Q: A methionine lies midway along a strand of our target, bacterial small ribosomal subunit protein uS5, and a 78-residue minibinder is modelled against it.

The target sequence: MAGGRRFSFSVAMVIGDKKGKVGVGIGKAGDTQMAIDKAIRDAKKNMITVPMNKDSHIPHDVHTKYSSSEVMIMPAPGRGLVAGSSVRTVLEHAGVKDVTAKIFSRSKNKLNNARAAVEALKLLRKN

The starting binder: QNELESKFISKRKFRVIDENGNLVTMLMGRMPEDDEDEDDEELFNRLFDLGDEEPGDEDDEEYKRILSILFSALKRFQ

The two are predicted to dock like this:
Amino acid sequence: MAGGRRFSFSVAMVIGDKKGKVGVGIGKAGDTQMAIDKAIRDAKKNMITVPMNKDSHIPHDVHTKYSSSEVMIMPAPGRGLVAGSSVRTVLEHAGVKDVTAKIFSRSKNKLNNARAAVEALKLLRKN
Amino acid sequence: QNELESKFISKRKFRVIDENGNLVTMLMGRMPEDDEDEDDEELFNRLFDLGDEEPGDEDDEEYKRILSILFSALKRFQ
């Protein structure tokens, strides 16, 4: 019976192993389980691995644009994690420590800012 | 302006650790069925704008039900 589909569910999700793997996903469906499944599938499809040393520090600065979002992520030894909320969530779930992230764009698009963080993290060189 | 934000009947934040130790943050919004909006990214962007803390209402049956669904889904995607 389809009568219970009078609502739509939108899901945004960040998944990470705190050991370098992180993904951002979204899903939308008329059913809670389907929306969640789509978001998990999307996050895992887009998952990346961040190169980090044994202290969970990144090796260098990265800077990129995604859509209207522009993000820089910089090592900040001893300073903890300093980042805007959606970018902070990505960095936290990746397990990155002692970084500062700056959003240079005027964009208030938190999803695009999170995706920009993921794209910036892709630019990190191993070692 | 605020019309798009008022389209959410409810918004909830979930933060869990799955069986493999993965940290998961899930933001969920419930909207009327006529939310076939043209700009899904704009909707998700407003969903992401929850502030740092959402009230976790552990006594809420709906919260517990969604949490159970989330854990089951995470288990299937291991």

How do they meet?

A: The binder's second strand pairs with the strand carrying that methionine, target M13. Its second helix lies against target S10, A12 and N109 to L111, and its third follows the target helix from T32 to K44. All structures and binding effects here are computed, and none is measured. Each round alters the parent, the best binder so far. Substituted residues are always the binder's, and the partners they touch are the target's.

Q: Round 1 is R15K+E33K. R15 forms a salt bridge with E92, while E33 pairs backbones with R6 and rests against it. What happens?

A: The prediction is essentially unchanged. Both lysines keep those contacts. Backbone pairing needs no particular side chain, which may be why the charge reversal is tolerated.

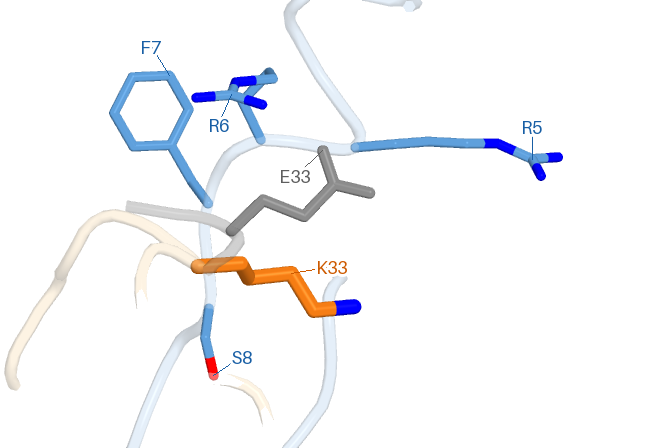
E33K beside target R5 to S8, with the old side chain gray, the new one orange and target residues blue. These views use one predicted model apiece and draw its polar contacts as dashes; the text goes by what most predictions agree on, which may be fewer bonds.

Q: In round 2, I9Y+R30H, both old residues lean on F7, and R30 also on F9. How does it fare?

A: It scores level with the parent. The new rings keep the same partners, and binder P32 now meets F7. This aromatic patch apparently accepts varied neighbours.

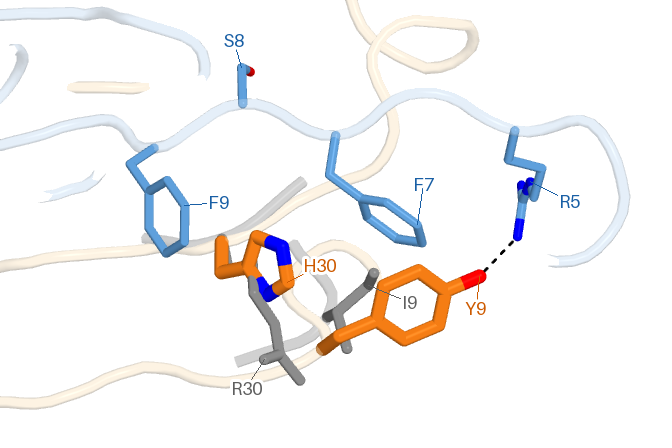
I9Y+R30H near target F7 and F9.

Q: Round 3 brings L70R+F77H. L70 grazes M13 and I36; F77 lies against D37, I40, R41 and K44.

A: The predicted loss is large, and no reliable binding arrangement emerges. A charge beside hydrophobic residues could be responsible, as could a smaller, more polar ring over I40.

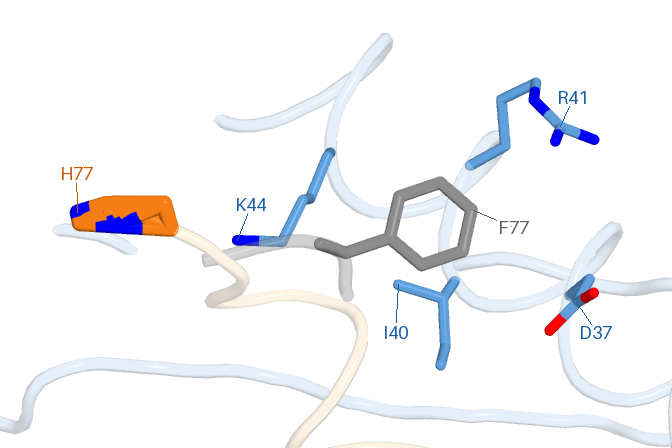
F77H laid onto the parent's pose, with target D37, I40, R41 and K44.

Q: What about I66Y+I69F in round 4? Both isoleucines touch T32, and I69 also reaches Q33 and I36.

A: The modelled interaction holds steady. Binder Y66 keeps T32, while F69 retains only Q33. Extra bulk seems to find nothing more to grip.

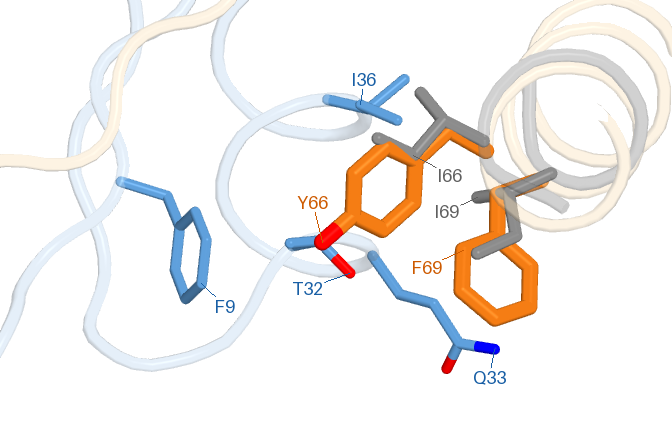
I66Y+I69F beside target T32, Q33 and I36.

Q: Round 5, E41D+I69E, changes that same I69 along with E41, which skims N112.

A: Neither a gain nor a loss is predicted. Binder D41 has no stable partner, while E69 hydrogen-bonds to T32 and the Q33 backbone. Those bonds may offset its lost contact with I36.

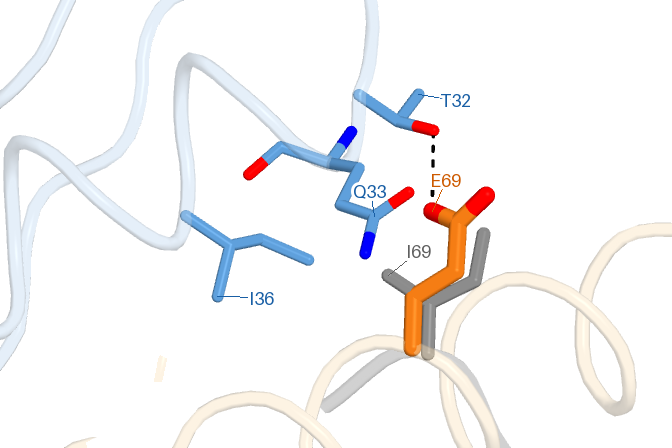
I69E with target T32, Q33 and I36.

Q: Round 6 is F44Y+N45D. F44 covers S10, V11, I26 and G27, and N45 hydrogen-bonds to N109. What is expected?

A: Much the same binding in the model. The tyrosine hydrogen-bonds to the G27 backbone and reaches A12 and L111, while the aspartate engages K110 through a backbone hydrogen bond and a salt bridge. The contacts don't explain why no benefit follows.

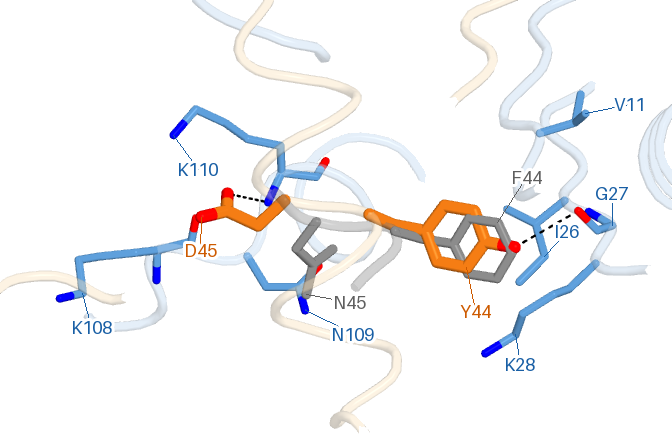
F44Y+N45D near target I26, G27, N109 and K110.

Q: And F48K+L74S in round 7? F48 sits against A12, K110 and L111, and L74 against I40.

A: It comes out behind in the prediction. Binder K48 only brushes K110, S74 hardly reaches I40, and binder F44 and L47 lose their hold on S10. Stripping hydrophobic cover is the likely cost, though neither substitution is isolated.

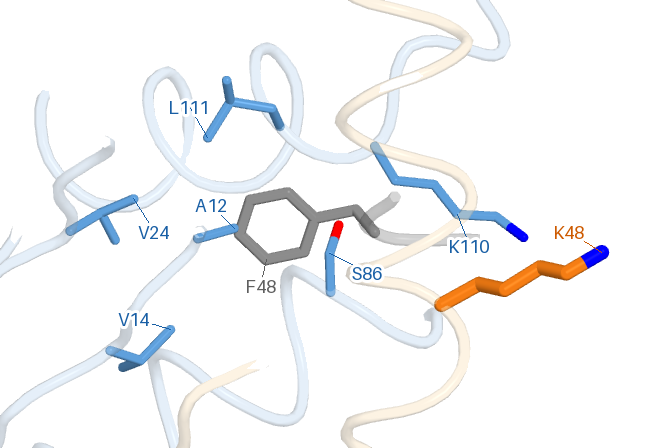
F48K among target A12, V14, K110 and L111.

Q: Round 8 pairs the same F44 substitution with one at D49, which rests on K110: F44Y+D49S.

A: This roughly ties with the parent. The tyrosine again bonds to G27, and the serine scarcely meets K110, suggesting that the D49 contact contributes little here.

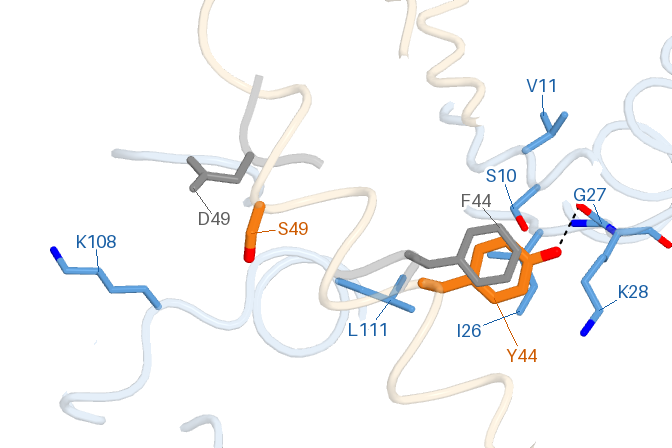
F44Y+D49S with target S10, V11, G27 and L111.

Q: Round 9 combines R30E+F44Y+D49G+I69E, at positions that touch F7, G27, K110 and T32 respectively.

A: The prediction hardly moves. Binder E30 still lies on F7 and F9, Y44 and E69 repeat their hydrogen bonds, and G49 only grazes K110. These positions appear permissive, and the starting design remains the parent.

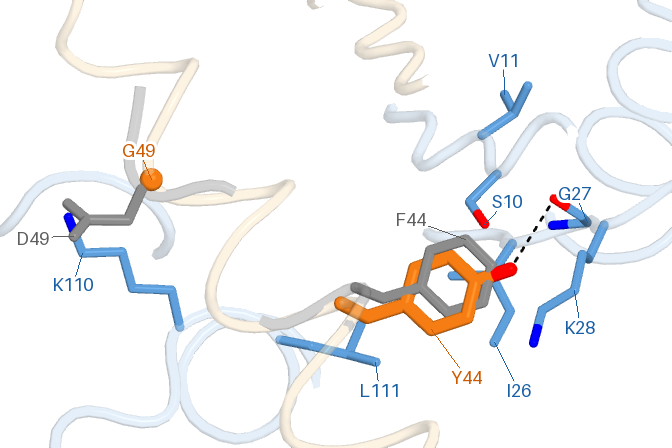
F44Y+D49G near target I26, G27, K110 and L111.

Q: Round 10 is L27F+D34E+F44Y+N45D. L27 pairs backbones with A12, D34 has no lasting partner, and F44 and N45 sit by G27 and N109.

A: This is a predicted gain, and all four substitutions enter the new parent. Binder F27 adds packing against A12, E34 forms a salt bridge with R5, and Y44 and D45 bond to the G27 and K110 backbones. Since F44Y+N45D alone is neutral, L27F or D34E probably matters, perhaps in concert with that pair.

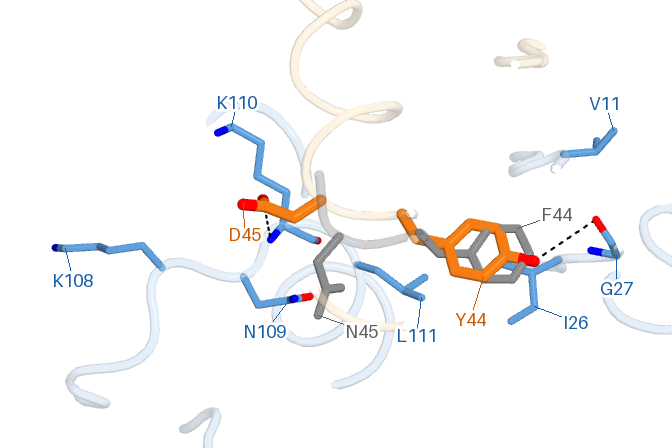
F44Y+N45D beside target G27, N109, K110 and L111.

Q: Round 11 makes F27H+E42G+D45T+L47S. F27 lies on A12, E42 skims N109, D45 holds N109 and K110, and L47 covers S10 and V11.

A: It scores far below the parent, and the binder cannot be placed with confidence. Polar residues at 27 and 47 may weaken hydrophobic packing, and glycine may loosen the second helix.

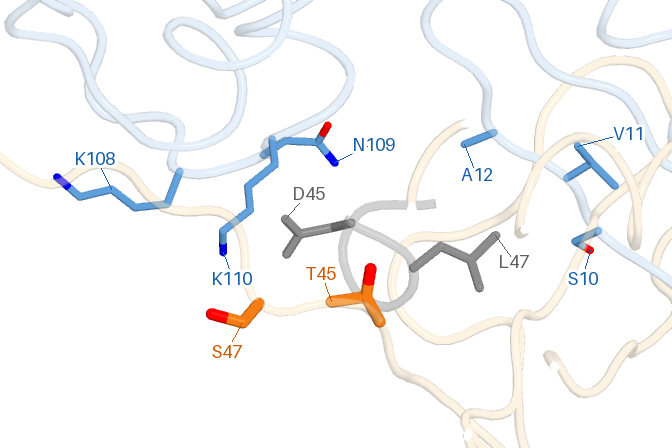
D45T+L47S overlaid on the parent's pose, with target S10, V11, N109 and K110.

Q: What of N22S+M26Q+E33D+R76H in round 12? N22 touches D17, and M26 nestles among V11, M13 and I36. E33 and R76 form salt bridges with R6 and D37 respectively.

A: The set is expected to hurt badly, leaving no trustworthy pose. Placing glutamine's amide in a hydrophobic cluster is one plausible cause; disturbing the salt bridges is another.

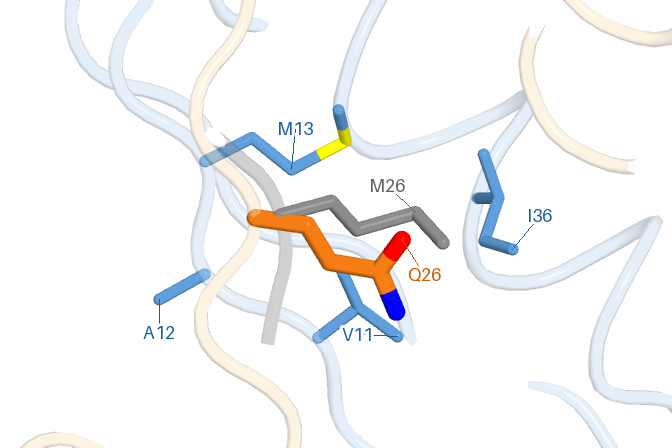
M26Q among target V11, A12, M13 and I36.

Q: Round 13 is P32A+E42D. P32 rests against R5, and E42 only brushes N109.

A: Predicted binding stays about the same. The alanine skims R5 to F7, and the aspartate has no steady partner, so both positions look peripheral.

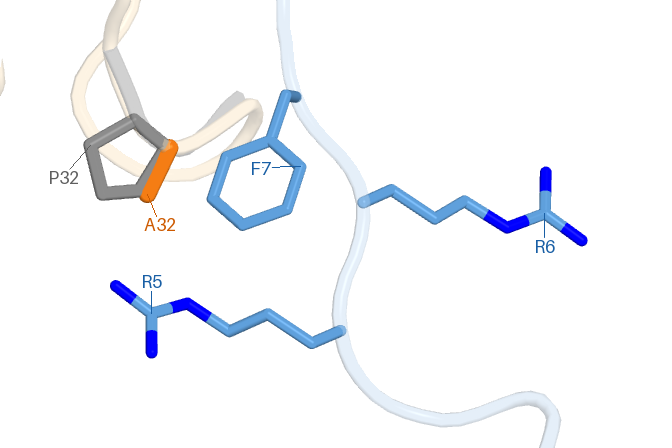
P32A beside target R5, R6 and F7.

Q: Round 14 tries R30M+Y44F+R65H+L74M. R30 lies on F7 and F9, Y44 bonds to G27, R65 grazes T32, and L74 touches I40.

A: It comes out even in the prediction. Binder M30 keeps its partners, F44 loses the hydrogen bond but stays packed, H65 makes no lasting contact, and M74 reaches both I15 and I40. The tyrosine hydroxyl seems dispensable, unless the other changes compensate.

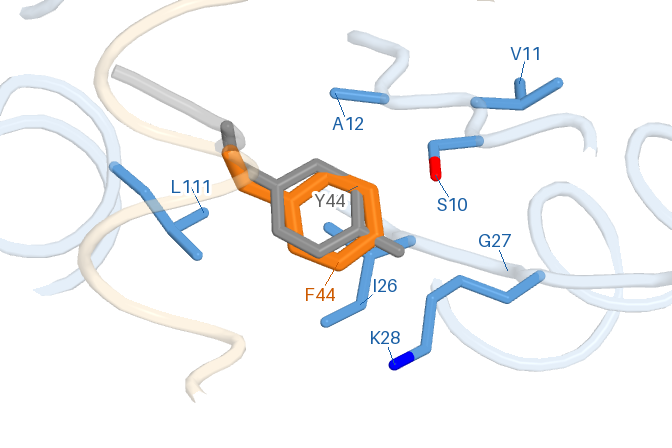
Y44F with target S10, I26, G27, K28 and L111.

Q: In round 15, L43V+L70M, the leucines contact S10 and I36 respectively. What follows?

A: The modelled interaction gets stronger, and this becomes the parent. Both new side chains barely reach those partners. Binder M28 gains contact with F9, while binder E34 and E36 lose salt bridges to R5 and K28. Subtle repacking is possible, but the contacts don't explain the gain.

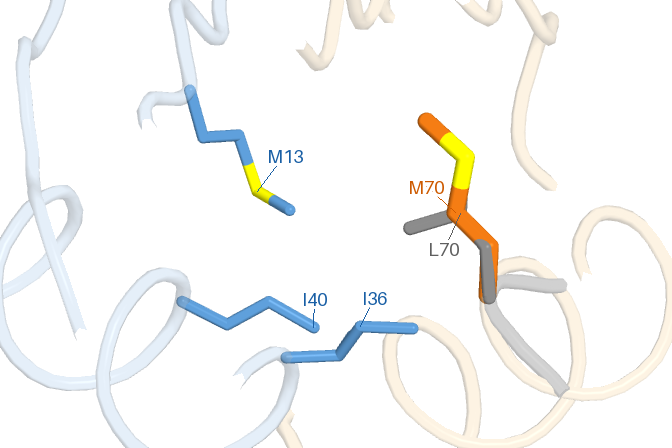
L70M near target M13, I36 and I40.

Q: Round 16 is F27K+F48H+D49L+R65K. F27 pairs with A12, and F48 now fills a pocket of A12, V14, S86, K110, L111 and A114. D49 forms a salt bridge with K110, and R65 skims T32.

A: A large loss is predicted, with no dependable structure for the complex. Replacing both phenylalanines with more polar residues probably costs packing, and leucine cannot keep the salt bridge.

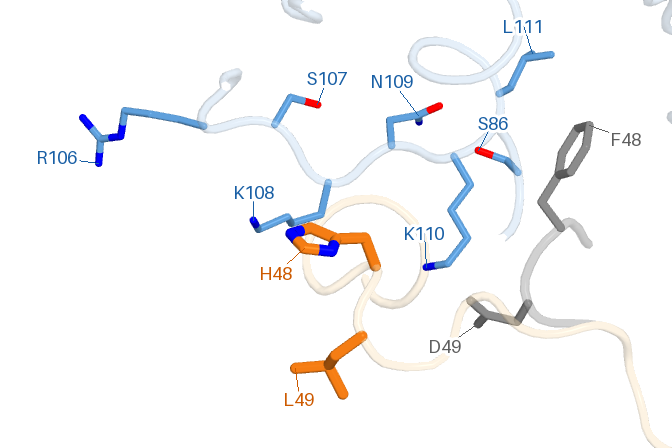
F48H+D49L placed on the parent's pose, near target S86, K110 and L111.

Q: Round 17 brings M31N+E34D+V43Y+F48Y. M31 pairs backbones with S8, E34 lacks a steady partner, V43 grazes S10, and F48 occupies its pocket.

A: It falls far behind in the prediction. Binder N31 keeps the pairing and D34 forms a salt bridge with R5, but Y43 only brushes S10, and Y48 loses the pocket, merely skimming S10 and K110. The pocket may not accommodate a hydroxyl, though the other substitutions could contribute.

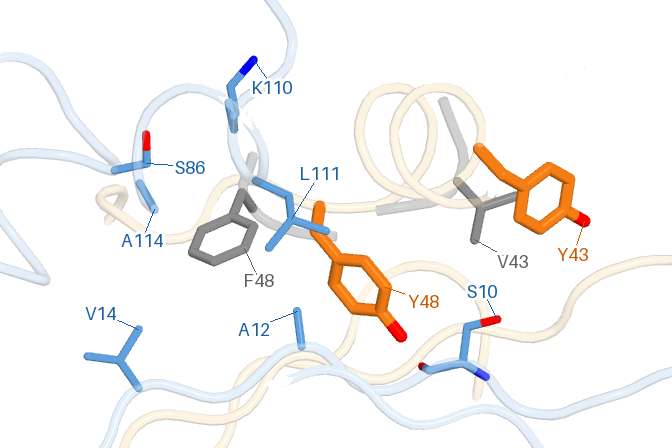
V43Y+F48Y with target S10, A12, V14, K110 and L111.

Q: And round 18, V24D+M31Q+D39E+D45E? V24 lies against M13 and I15, M31 pairs with S8, D39 has no stable contact, and D45 holds N109 and K110.

A: The modelled interaction gets much weaker, and the binder's placement is uncertain. A carboxylate against M13 and I15 is a likely cause, since burying charge is costly, but it is not tested alone.

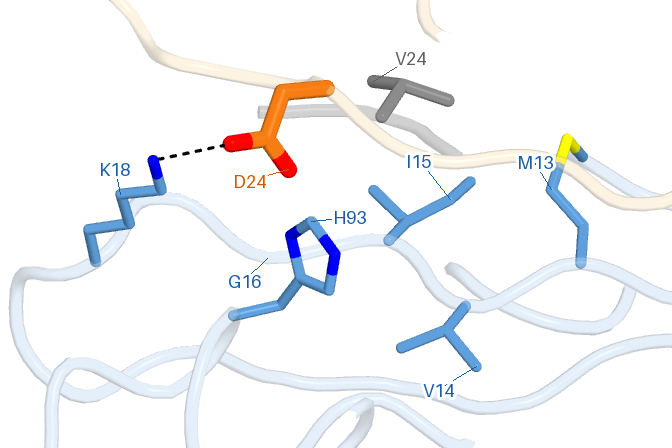
V24D beside target M13, V14 and I15.

Q: Which design is best overall?

A: The one from round 15, which carries L27F+D34E+L43V+F44Y+N45D+L70M. It scores above the start, and its interface is confidently predicted.

Its sequence: QNELESKFISKRKFRVIDENGNLVTMFMGRMPEEDEDEDDEEVYDRLFDLGDEEPGDEDDEEYKRILSIMFSALKRFQ

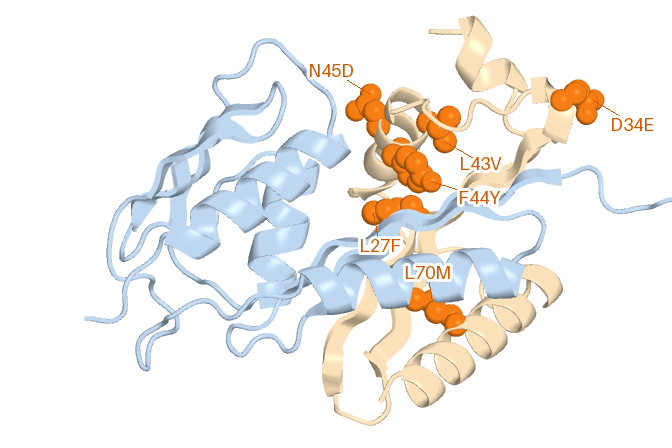
The whole final complex, with the target pale blue, the binder pale orange and side chains that differ from the start as orange spheres.

Q: What does this target want from a binder?

A: The predictions favor a strand that pairs backbones along target R6 to G16, with hydrophobic side chains on both faces. On one face, binder V24, M26 and M28 cover target V11, M13, I15 and I36, with binder L74 and F77 over I40. On the other, binder F48 fills the pocket by target A12 and L111, supported by binder F27, L47 and phenylalanine or tyrosine at 44.

Around this core, binder D45 and D49 meet target K110, and binder R76 meets target D37, although added polar contacts alone need not bring a predicted gain. Binder positions 30 and 69 accept varied chemistry. The predictions argue against charged or more polar residues at binder 24, 26, 27, 47, 48, 70, 74 and 77. That evidence comes from combined substitutions and recurs most at 48, where every variant lacking phenylalanine scores below its parent.